# Antibody variants against a Sphingomonas PqqD family protein

The target was a PqqD family protein from Sphingomonas.

Target sequence: MNDEMIHRDGDWLTARVGDDLVMMSAAEGNYLRLSEVGARVWELLERPQSRDDLHATLIAEYDVPPEECRRAIDDFLATLVSRRAVRID

Starting antibody Fv, with VH and VL each numbered sequentially: VH: QVQLVQSGAEVKKPGSSVKVSCKASGGNVKMFAIHWVRQAPGQGLEWMGGIAALFGLVDYNQRFKGRVTITADESTSTAYMELSSLRSEDTAVYYCARGDSDRPPGPPFAYWGQGTLVTVSS VL: DIVMTQTPLSLSVTPGQPASISCRSSQSLLSSSGNTLLHWYLQKPGQSPQLLIYFASNRYSGVPDRFSGSGSGTDFTLKISRVEAEDVGVYYCMQGLYYPFTFGQGTKLEIK

Computed backbone of the complex, before any changes:
Amino acid sequence: MNDEMIHRDGDWLTARVGDDLVMMSAAEGNYLRLSEVGARVWELLERPQSRDDLHATLIAEYDVPPEECRRAIDDFLATLVSRRAVRID
Amino acid sequence: QVQLVQSGAEVKKPGSSVKVSCKASGGNVKMFAIHWVRQAPGQGLEWMGGIAALFGLVDYNQRFKGRVTITADESTSTAYMELSSLRSEDTAVYYCARGDSDRPPGPPFAYWGQGTLVTVSS
Amino acid sequence: DIVMTQTPLSLSVTPGQPASISCRSSQSLLSSSGNTLLHWYLQKPGQSPQLLIYFASNRYSGVPDRFSGSGSGTDFTLKISRVEAEDVGVYYCMQGLYYPFTFGQGTKLEIK
Repeated sequence: MNDEMIHRDGDWLTARVGDDLVMMSAAEGNYLRLSEVGARVWELLERPQSRDDLHATLIAEYDVPPEECRRAIDDFLATLVSRRAVRID
Repeated sequence: QVQLVQSGAEVKKPGSSVKVSCKASGGNVKMFAIHWVRQAPGQGLEWMGGIAALFGLVDYNQRFKGRVTITADESTSTAYMELSSLRSEDTAVYYCARGDSDRPPGPPFAYWGQGTLVTVSS
Repeated sequence: DIVMTQTPLSLSVTPGQPASISCRSSQSLLSSSGNTLLHWYLQKPGQSPQLLIYFASNRYSGVPDRFSGSGSGTDFTLKISRVEAEDVGVYYCMQGLYYPFTFGQGTKLEIK
């Protein structure tokens, strides 16, 4: 459980539009648009990350209370799993 | 205390648009996903889409994607769902909902707004 | 889309008797992390839905222990050990594994 690794999932084509990241999956027939913060999370997942490492990195980079940051990241990861952009195992 | 308070009932003509608001307290709307679920009279529940505002992520049920716009305003802690090109079959109660992020991995749709009745009639 | 099928669609129960509601999904709801993303809601007359059970078997805060959930894979059950008058309403299962999130058709529970 505490050894969970977070991976990018699926084949996504990406492009920057301003500070936003646009992602498209031909397999899912879907696209995502991520803000600067969301794009940073995606960038960090270029290599698999533990949940704790991902939390620590983003807490250090953003001016948000740590507990609130952890909850927001975990909620976002759950969304990305539902979107088949991320898998956690 | 988590609370989701929605805007009041609306009566609309076919072809128009409606924008339903959902004000979040007990946490700013920016910091958690807000989902929209509708229920036609005497019918079941149907997920319309959701927004994770901090991360800029918006997702739509493909059945509504061309007509639904979901947004959020951090300054007022309010999420919005706008449904365009209204039809009589869009008559429904529209709910906003969020998970319980204090319990990771959190249960989805743990908190619900009171619902907003939208009636589409000519 | 994952199709959720509930049975029965309607249920009349004498107070104090047990009730059982089935939910079947068109594909497994087991995530790669080992959680089963099946949830149960109750919508009492005139109210918003309320969460009863999450991840197939966990009672949400404030839910009486007469409610229990079980099942895995594609077959799930909600049980009420002793039905009370306040349990009247429509029960929905929902899958939260993949978008679009989908609900069963609902099971209306009434008191005889």

All structures and outcomes described here were predicted by computation, and none was measured in an assay.

## CDR-H2 and the hydrophobic surface

The first design combined VH Leu57Ile with VL Tyr99Phe and was predicted to be harmful relative to the starting antibody, which remained the baseline. VH Leu57 had rested against target Leu32, Leu34, Phe76 and Thr79, and VL Tyr99 against target Thr79, Ser82 and Arg83. The variant could not be placed reliably, so the effects of moving a branch point and removing a hydroxyl were unresolved.

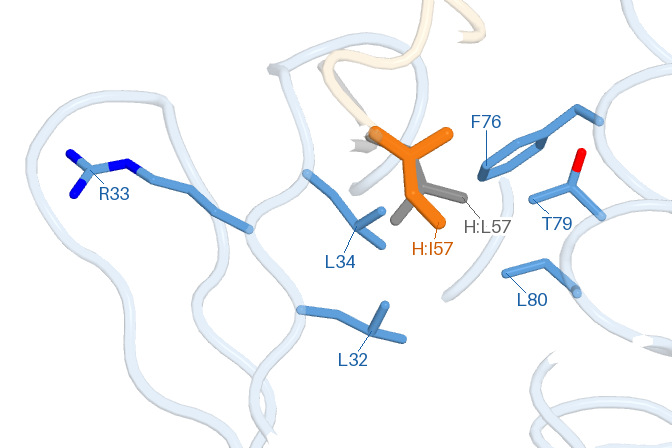
VH Leu57Ile is shown near target Leu32, Leu34 and Phe76, with the old side chain gray, the new one orange and target residues blue. Throughout, dashed lines are the polar contacts of just the one model drawn; only those that persist from model to model count as bonds in the text.

VH Phe55Leu with VH Gly56Tyr was predicted to be very harmful. The VH Phe55 ring had lain among target Val37, Gly38, Ala72 and Phe76, while its backbone hydrogen-bonded to target Ser35. No dependable complex emerged, although leucine may have underfilled this nonpolar site, or tyrosine may have crowded a spot where glycine had only grazed the target.

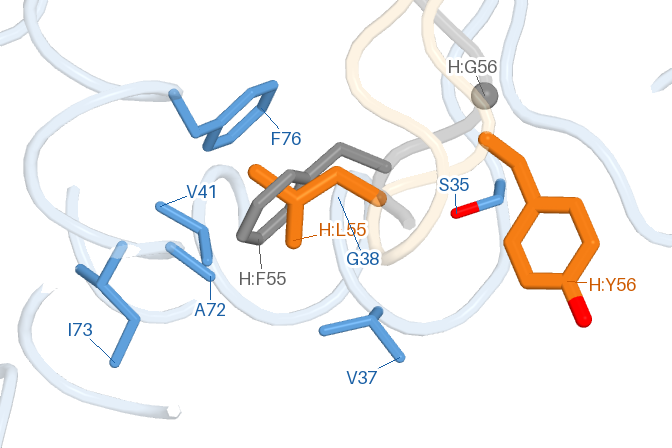
VH Phe55Leu and Gly56Tyr are shown with target Ser35, Val37 and Phe76.

## Charged contacts

Pairing VH Ser101His with VH Asp102Glu was predicted to be harmless but no improvement, and the baseline was kept. Glutamate preserved the salt bridge to target Arg71, while histidine stayed against that arginine and added hydrogen bonds to target Asp74 and Asp75. These bonds may only have repaid the cost of taking polar groups out of water.

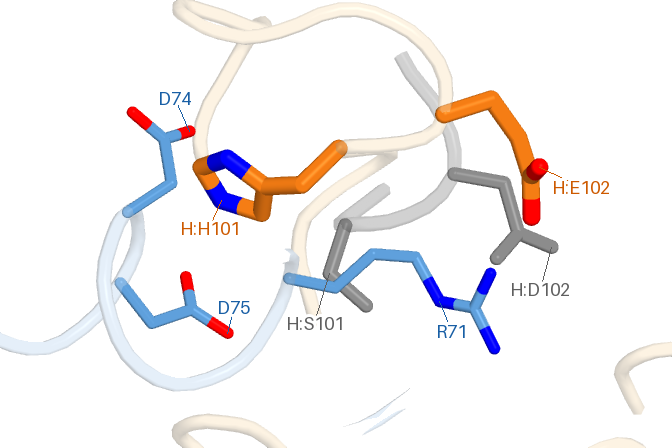
VH Ser101His and Asp102Glu are shown with target Arg71, Asp74 and Asp75.

Substantial harm was predicted for VH Met31His with VH Asp59Ala. The methionine had touched target Glu68, and the aspartate had formed a salt bridge with target Arg83. Alanine could not supply that charge, a plausible cost, but the binding mode was uncertain and neither mutation was tested alone.

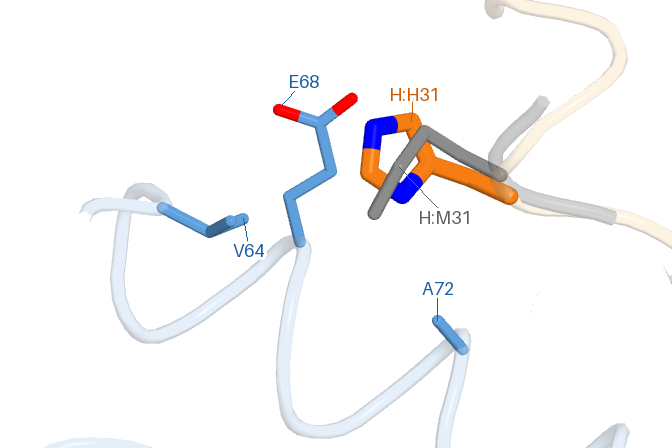
VH Met31His is overlaid on the baseline pose near target Val64, Glu68 and Ala72.

## The light chain and neighboring VH residues

VH Leu57Ala with VL Tyr99Ala was predicted to be helpful, and this design became the baseline. VH Ala57 retained only target Phe76 from leucine's partners. VL Ala99 gave up packing against target Thr79 and Ser82 but kept the backbone hydrogen bond to Ser82 and the contact with Arg83. The VH Tyr60 backbone also gained a bond to target Arg83, suggesting that reduced bulk let the chains settle differently around it.

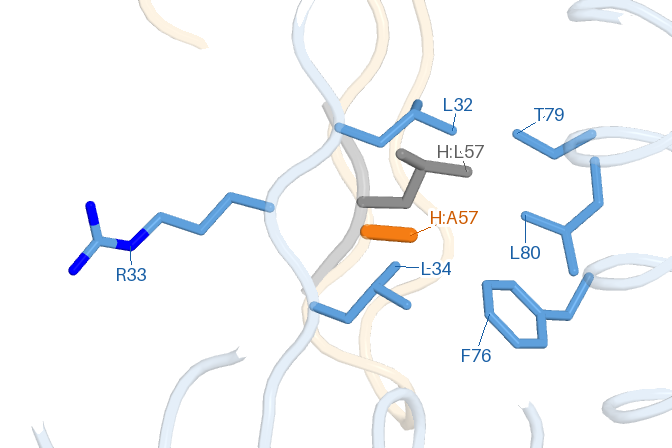
VH Leu57Ala is shown with target Leu32, Leu34, Phe76 and Thr79.

VL Gln27Trp with VL Phe101Ile was predicted to be strongly harmful. The glutamine had only brushed target Arg84, whereas the phenylalanine had leaned on target Ser82. Neither replacement held a stable contact, so loss of the aromatic packing was one possible cause.

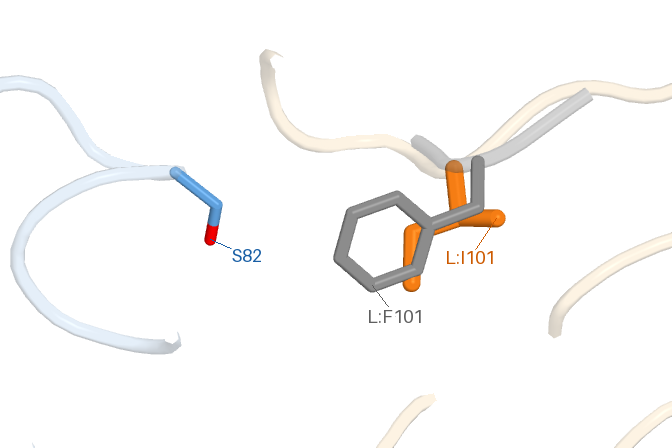
VL Phe101Ile is shown beside target Ser82.

On its own, VH Val58Gln was predicted to be harmful. A marginal contact with target Arg33 became a backbone hydrogen bond, and VH Phe55 gained another to target Gly38, while VH Ala33 stopped packing against target Asp75. This mixed exchange did not clearly explain the decline.

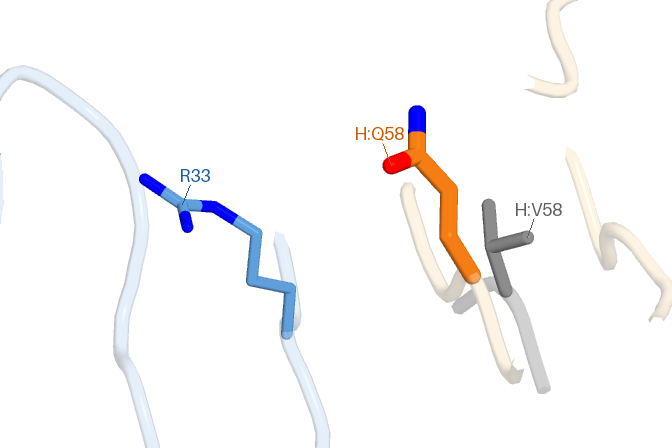
VH Val58Gln is shown beside target Arg33.

## Along the helix from target Glu68 to Arg83

The single mutation VH Ala33Leu was predicted to be harmful. Alanine had both touched target Asp75 and bonded to it through the backbone. Leucine kept the contact but lost the bond, and VH Phe55 lost a hydrogen bond to target Ser35. The larger side chain probably hindered close approach to the helix.

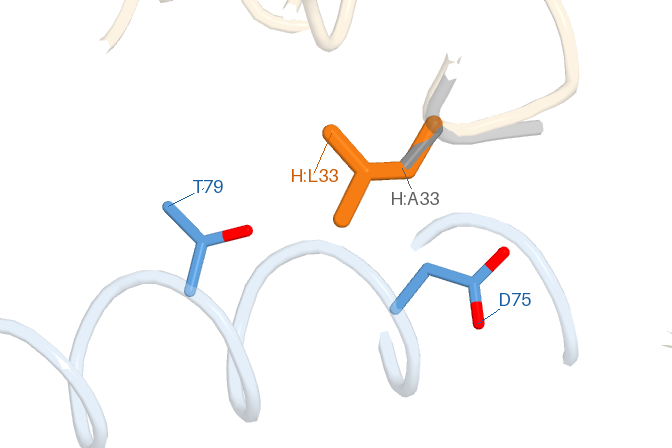
VH Ala33Leu is shown with target Asp75 and Thr79.

Together, VH Phe32Ile and VL Ala99Thr were predicted to be very harmful. The phenylalanine had scarcely reached target Asp75, while the alanine backbone had bonded to target Ser82. Both replacements branch close to the backbone and might have distorted their loops, but there was no trustworthy structure to confirm this.

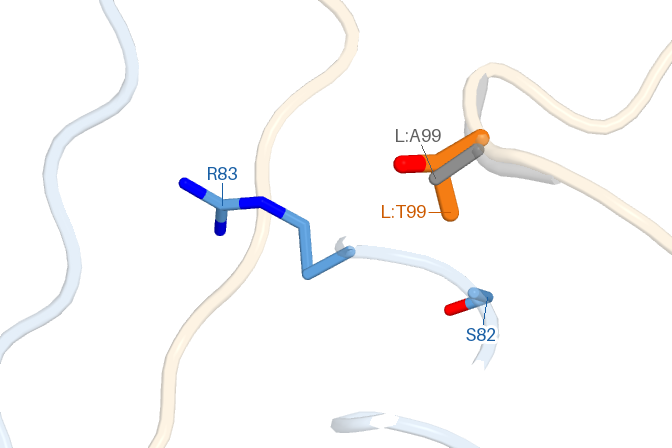
VL Ala99Thr is shown with target Ser82 and Arg83.

For VH Phe55Ile with VL Tyr98Arg, the predicted effect was severely harmful. In the baseline, the pocket around VH Phe55 also included target Val41 and Ile73, and VL Tyr98 lay against target Ser82 and Arg84. The variant's placement was uncertain. Losing either ring could have mattered, as could adding a positive charge near target Arg84.

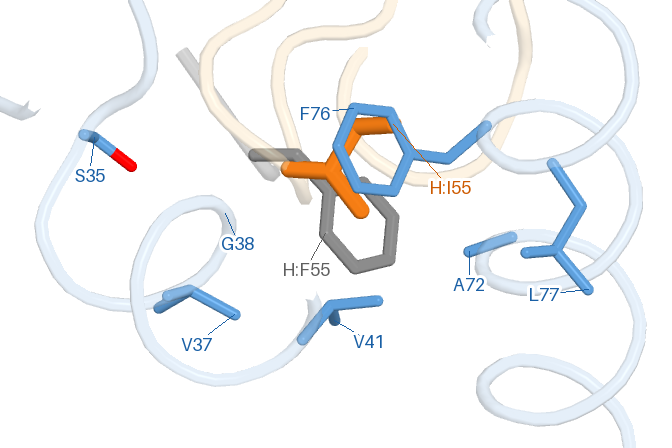
VH Phe55Ile is overlaid on the baseline pose among target Val37, Val41, Ala72 and Phe76.

VL Ser32Gln with VL Tyr98Trp was predicted to be highly harmful. Serine had touched target Arg87 and hydrogen-bonded to the backbone of target Ile88, whereas glutamine hardly met either. Tryptophan kept tyrosine's partners and added target Val81. The loss of serine's short polar contact may have outweighed that gain, or the larger ring may have shifted the antibody, since VH contacts changed too.

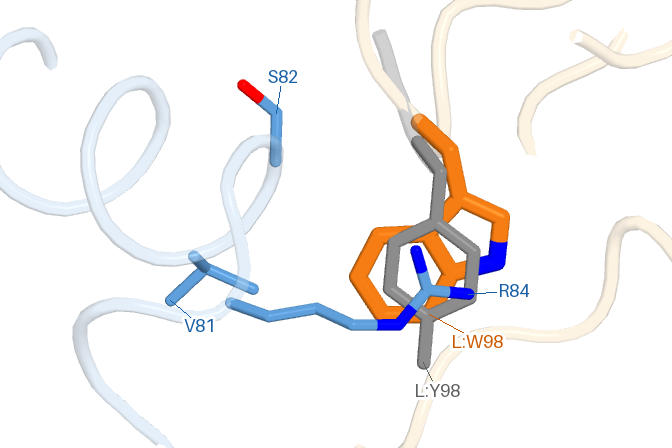
VL Tyr98Trp is shown with target Val81, Ser82 and Arg84.

VH Met31Tyr alone was predicted to be helpful and was carried into the baseline. Tyrosine retained methionine's contacts with target Val64 and Glu68, added target Pro65, and formed a backbone hydrogen bond with target Ala72. Aromatic rings pack well against proline, which may have steadied CDR-H1 at this end of the helix.

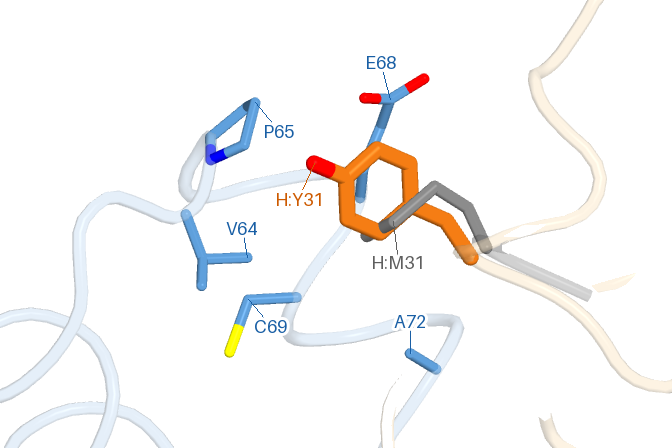
VH Met31Tyr is shown with target Val64, Pro65, Glu68 and Ala72.

VH Ala33Phe was predicted to be very harmful. Alanine had fitted closely against target Asp75, and with phenylalanine no reliable binding arrangement was found. As with leucine, insufficient room was the likely reason.

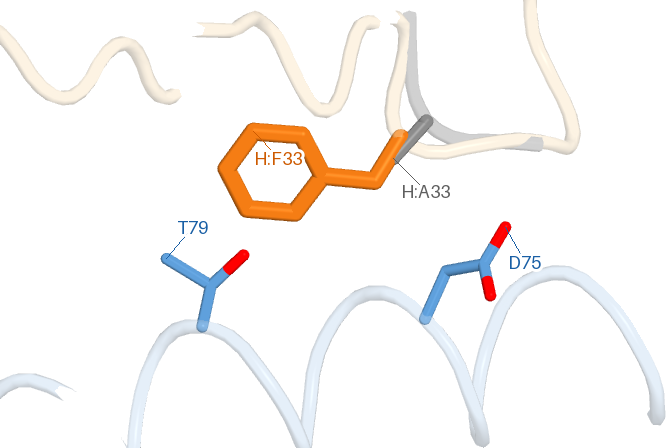
VH Ala33Phe is overlaid on the baseline pose near target Asp75 and Thr79.

Combining VH Ala33Arg with VH Gly56Leu was predicted to do considerable harm. Arginine kept the backbone bond to target Asp75 and added a hydrogen bond to target Thr79, while leucine exchanged glycine's bond to target Ser35 for packing. VH Tyr31 lost its hold on target Val64 and Ala72, suggesting that the added bulk displaced neighboring contacts.

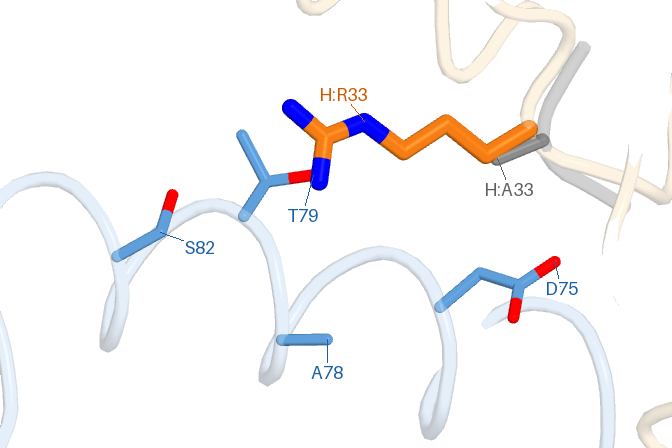
VH Ala33Arg is shown with target Asp75, Ala78 and Thr79.

## The CDR-H2 pocket and its surroundings

VH Phe55Arg with VL Ala99Tyr was predicted to be severely harmful. The phenylalanine pocket now extended to target Leu58, and VL Ala99 sat against target Arg83. The complex could not be modelled with confidence. Burying a charge in that nonpolar pocket was probably costly, and the restored tyrosine may have contributed.

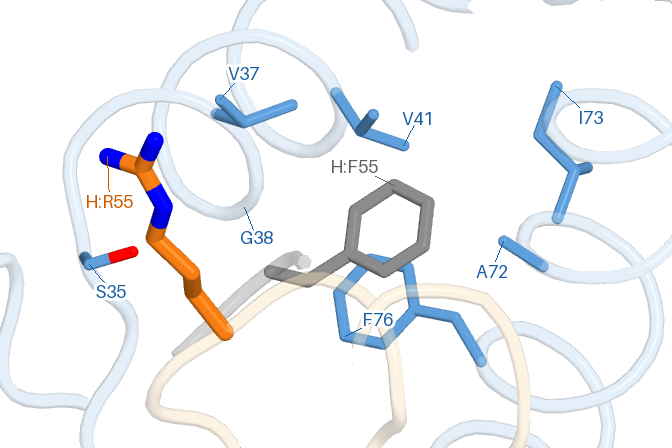
VH Phe55Arg is overlaid on the baseline pose among target Val37, Val41, Ile73 and Phe76.

A design carrying VH Ala57Ser and VL Ser33Asn was predicted to be harmful. VH Ser57 still touched target Phe76, and VL Asn33 kept the backbone bond to target Ile88 while adding a hydrogen bond to target Glu4. However, VH Tyr60 and VL Ala99 both lost contacts with target Arg83. Those losses, or a hydroxyl on a hydrophobic surface, could have explained the result.

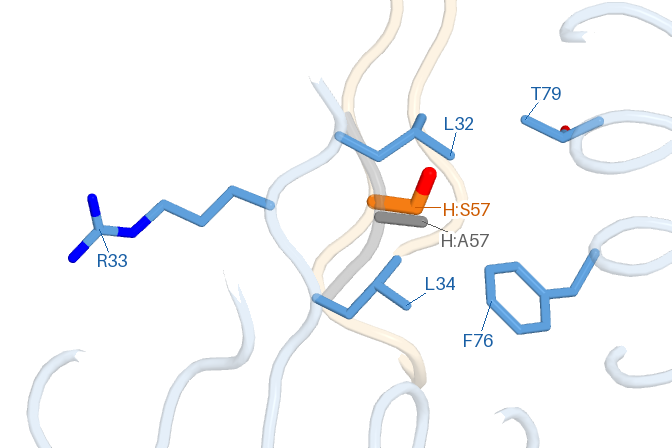
VH Ala57Ser is shown with target Leu32, Leu34 and Phe76.

VH Ala57Leu with VH Ser101Asp was predicted to be helpful, and both mutations entered the baseline. Leucine reached beyond target Phe76 to recover Leu32, Leu34 and Thr79. Aspartate added a salt bridge where serine had simply touched target Arg71, perhaps offsetting the like charge of VH Arg98, which now lay nearby. Either mutation could have supplied the gain.

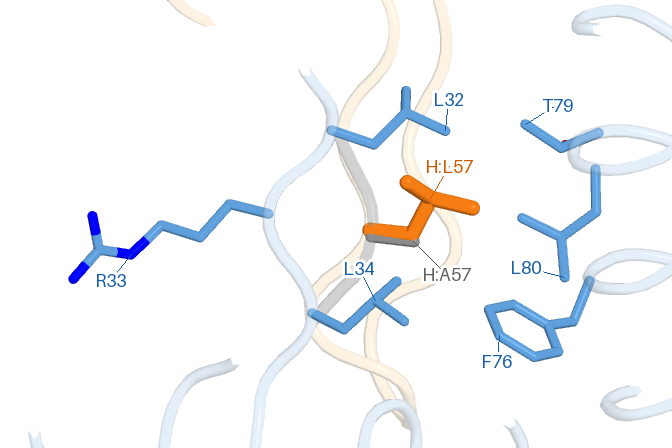
VH Ala57Leu is shown with target Leu32, Leu34, Phe76 and Thr79.

The combination of VH Phe32Tyr and VH Leu57Ala was predicted to be harmful. Either ring at VH position 32 met target Arg71, but alanine again reached only target Phe76, and VH Tyr31 lost its bond to target Ala72. This suggested that leucine was preferable and that the earlier double-alanine design had benefited from VL Tyr99Ala, although no single-mutation design tested this.

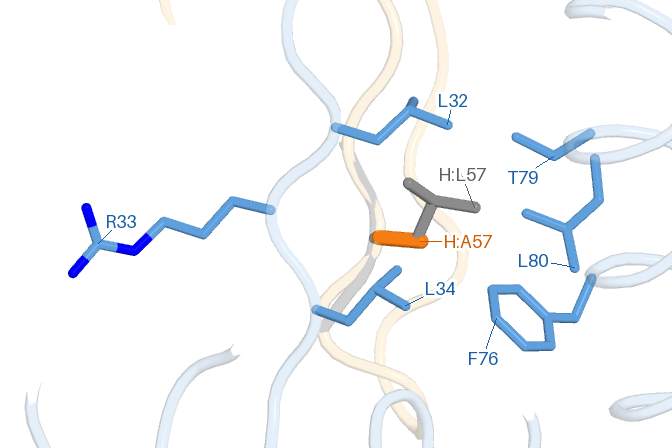
VH Leu57Ala is shown against target Leu32, Leu34, Phe76 and Thr79.

## The whole interface

The best design carried VH Met31Tyr, VH Ser101Asp and VL Tyr99Ala, and was predicted to be far better than the starting antibody, with a confidently modelled interface.

Final sequence: VH: QVQLVQSGAEVKKPGSSVKVSCKASGGNVKYFAIHWVRQAPGQGLEWMGGIAALFGLVDYNQRFKGRVTITADESTSTAYMELSSLRSEDTAVYYCARGDDDRPPGPPFAYWGQGTLVTVSS VL: DIVMTQTPLSLSVTPGQPASISCRSSQSLLSSSGNTLLHWYLQKPGQSPQLLIYFASNRYSGVPDRFSGSGSGTDFTLKISRVEAEDVGVYYCMQGLYAPFTFGQGTKLEIK

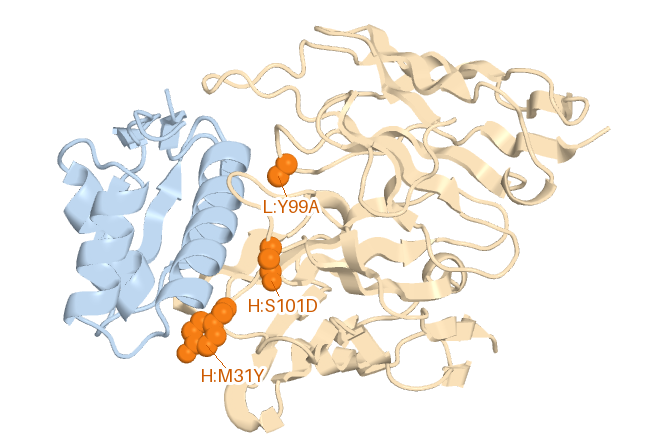
The final complex is shown with the target pale blue, the antibody pale orange and side chains that differ from the start as orange spheres.

The predictions favored a hydrophobic center, with VH Phe55 in the pocket around target Val37, Val41 and Phe76, and probably VH Leu57 across target Leu32 and Leu34. Beside it, they favored tyrosine at VH position 31 against target Pro65 and a small alanine at VH position 33 against target Asp75, both supported by single mutations. Paired mutations pointed less directly to acidic residues at VH positions 59 and 101, facing target Arg83 and Arg71 respectively, and to VL Ser32, a small VL Ala99 and the aromatic VL Tyr98 and Phe101.

The predictions disfavored bulk at VH position 33, glutamine at VH position 58, and every design that replaced VH Phe55 or enlarged VH Gly56. They also gave little reason to add hydrogen bonds at the expense of existing packing and backbone contacts.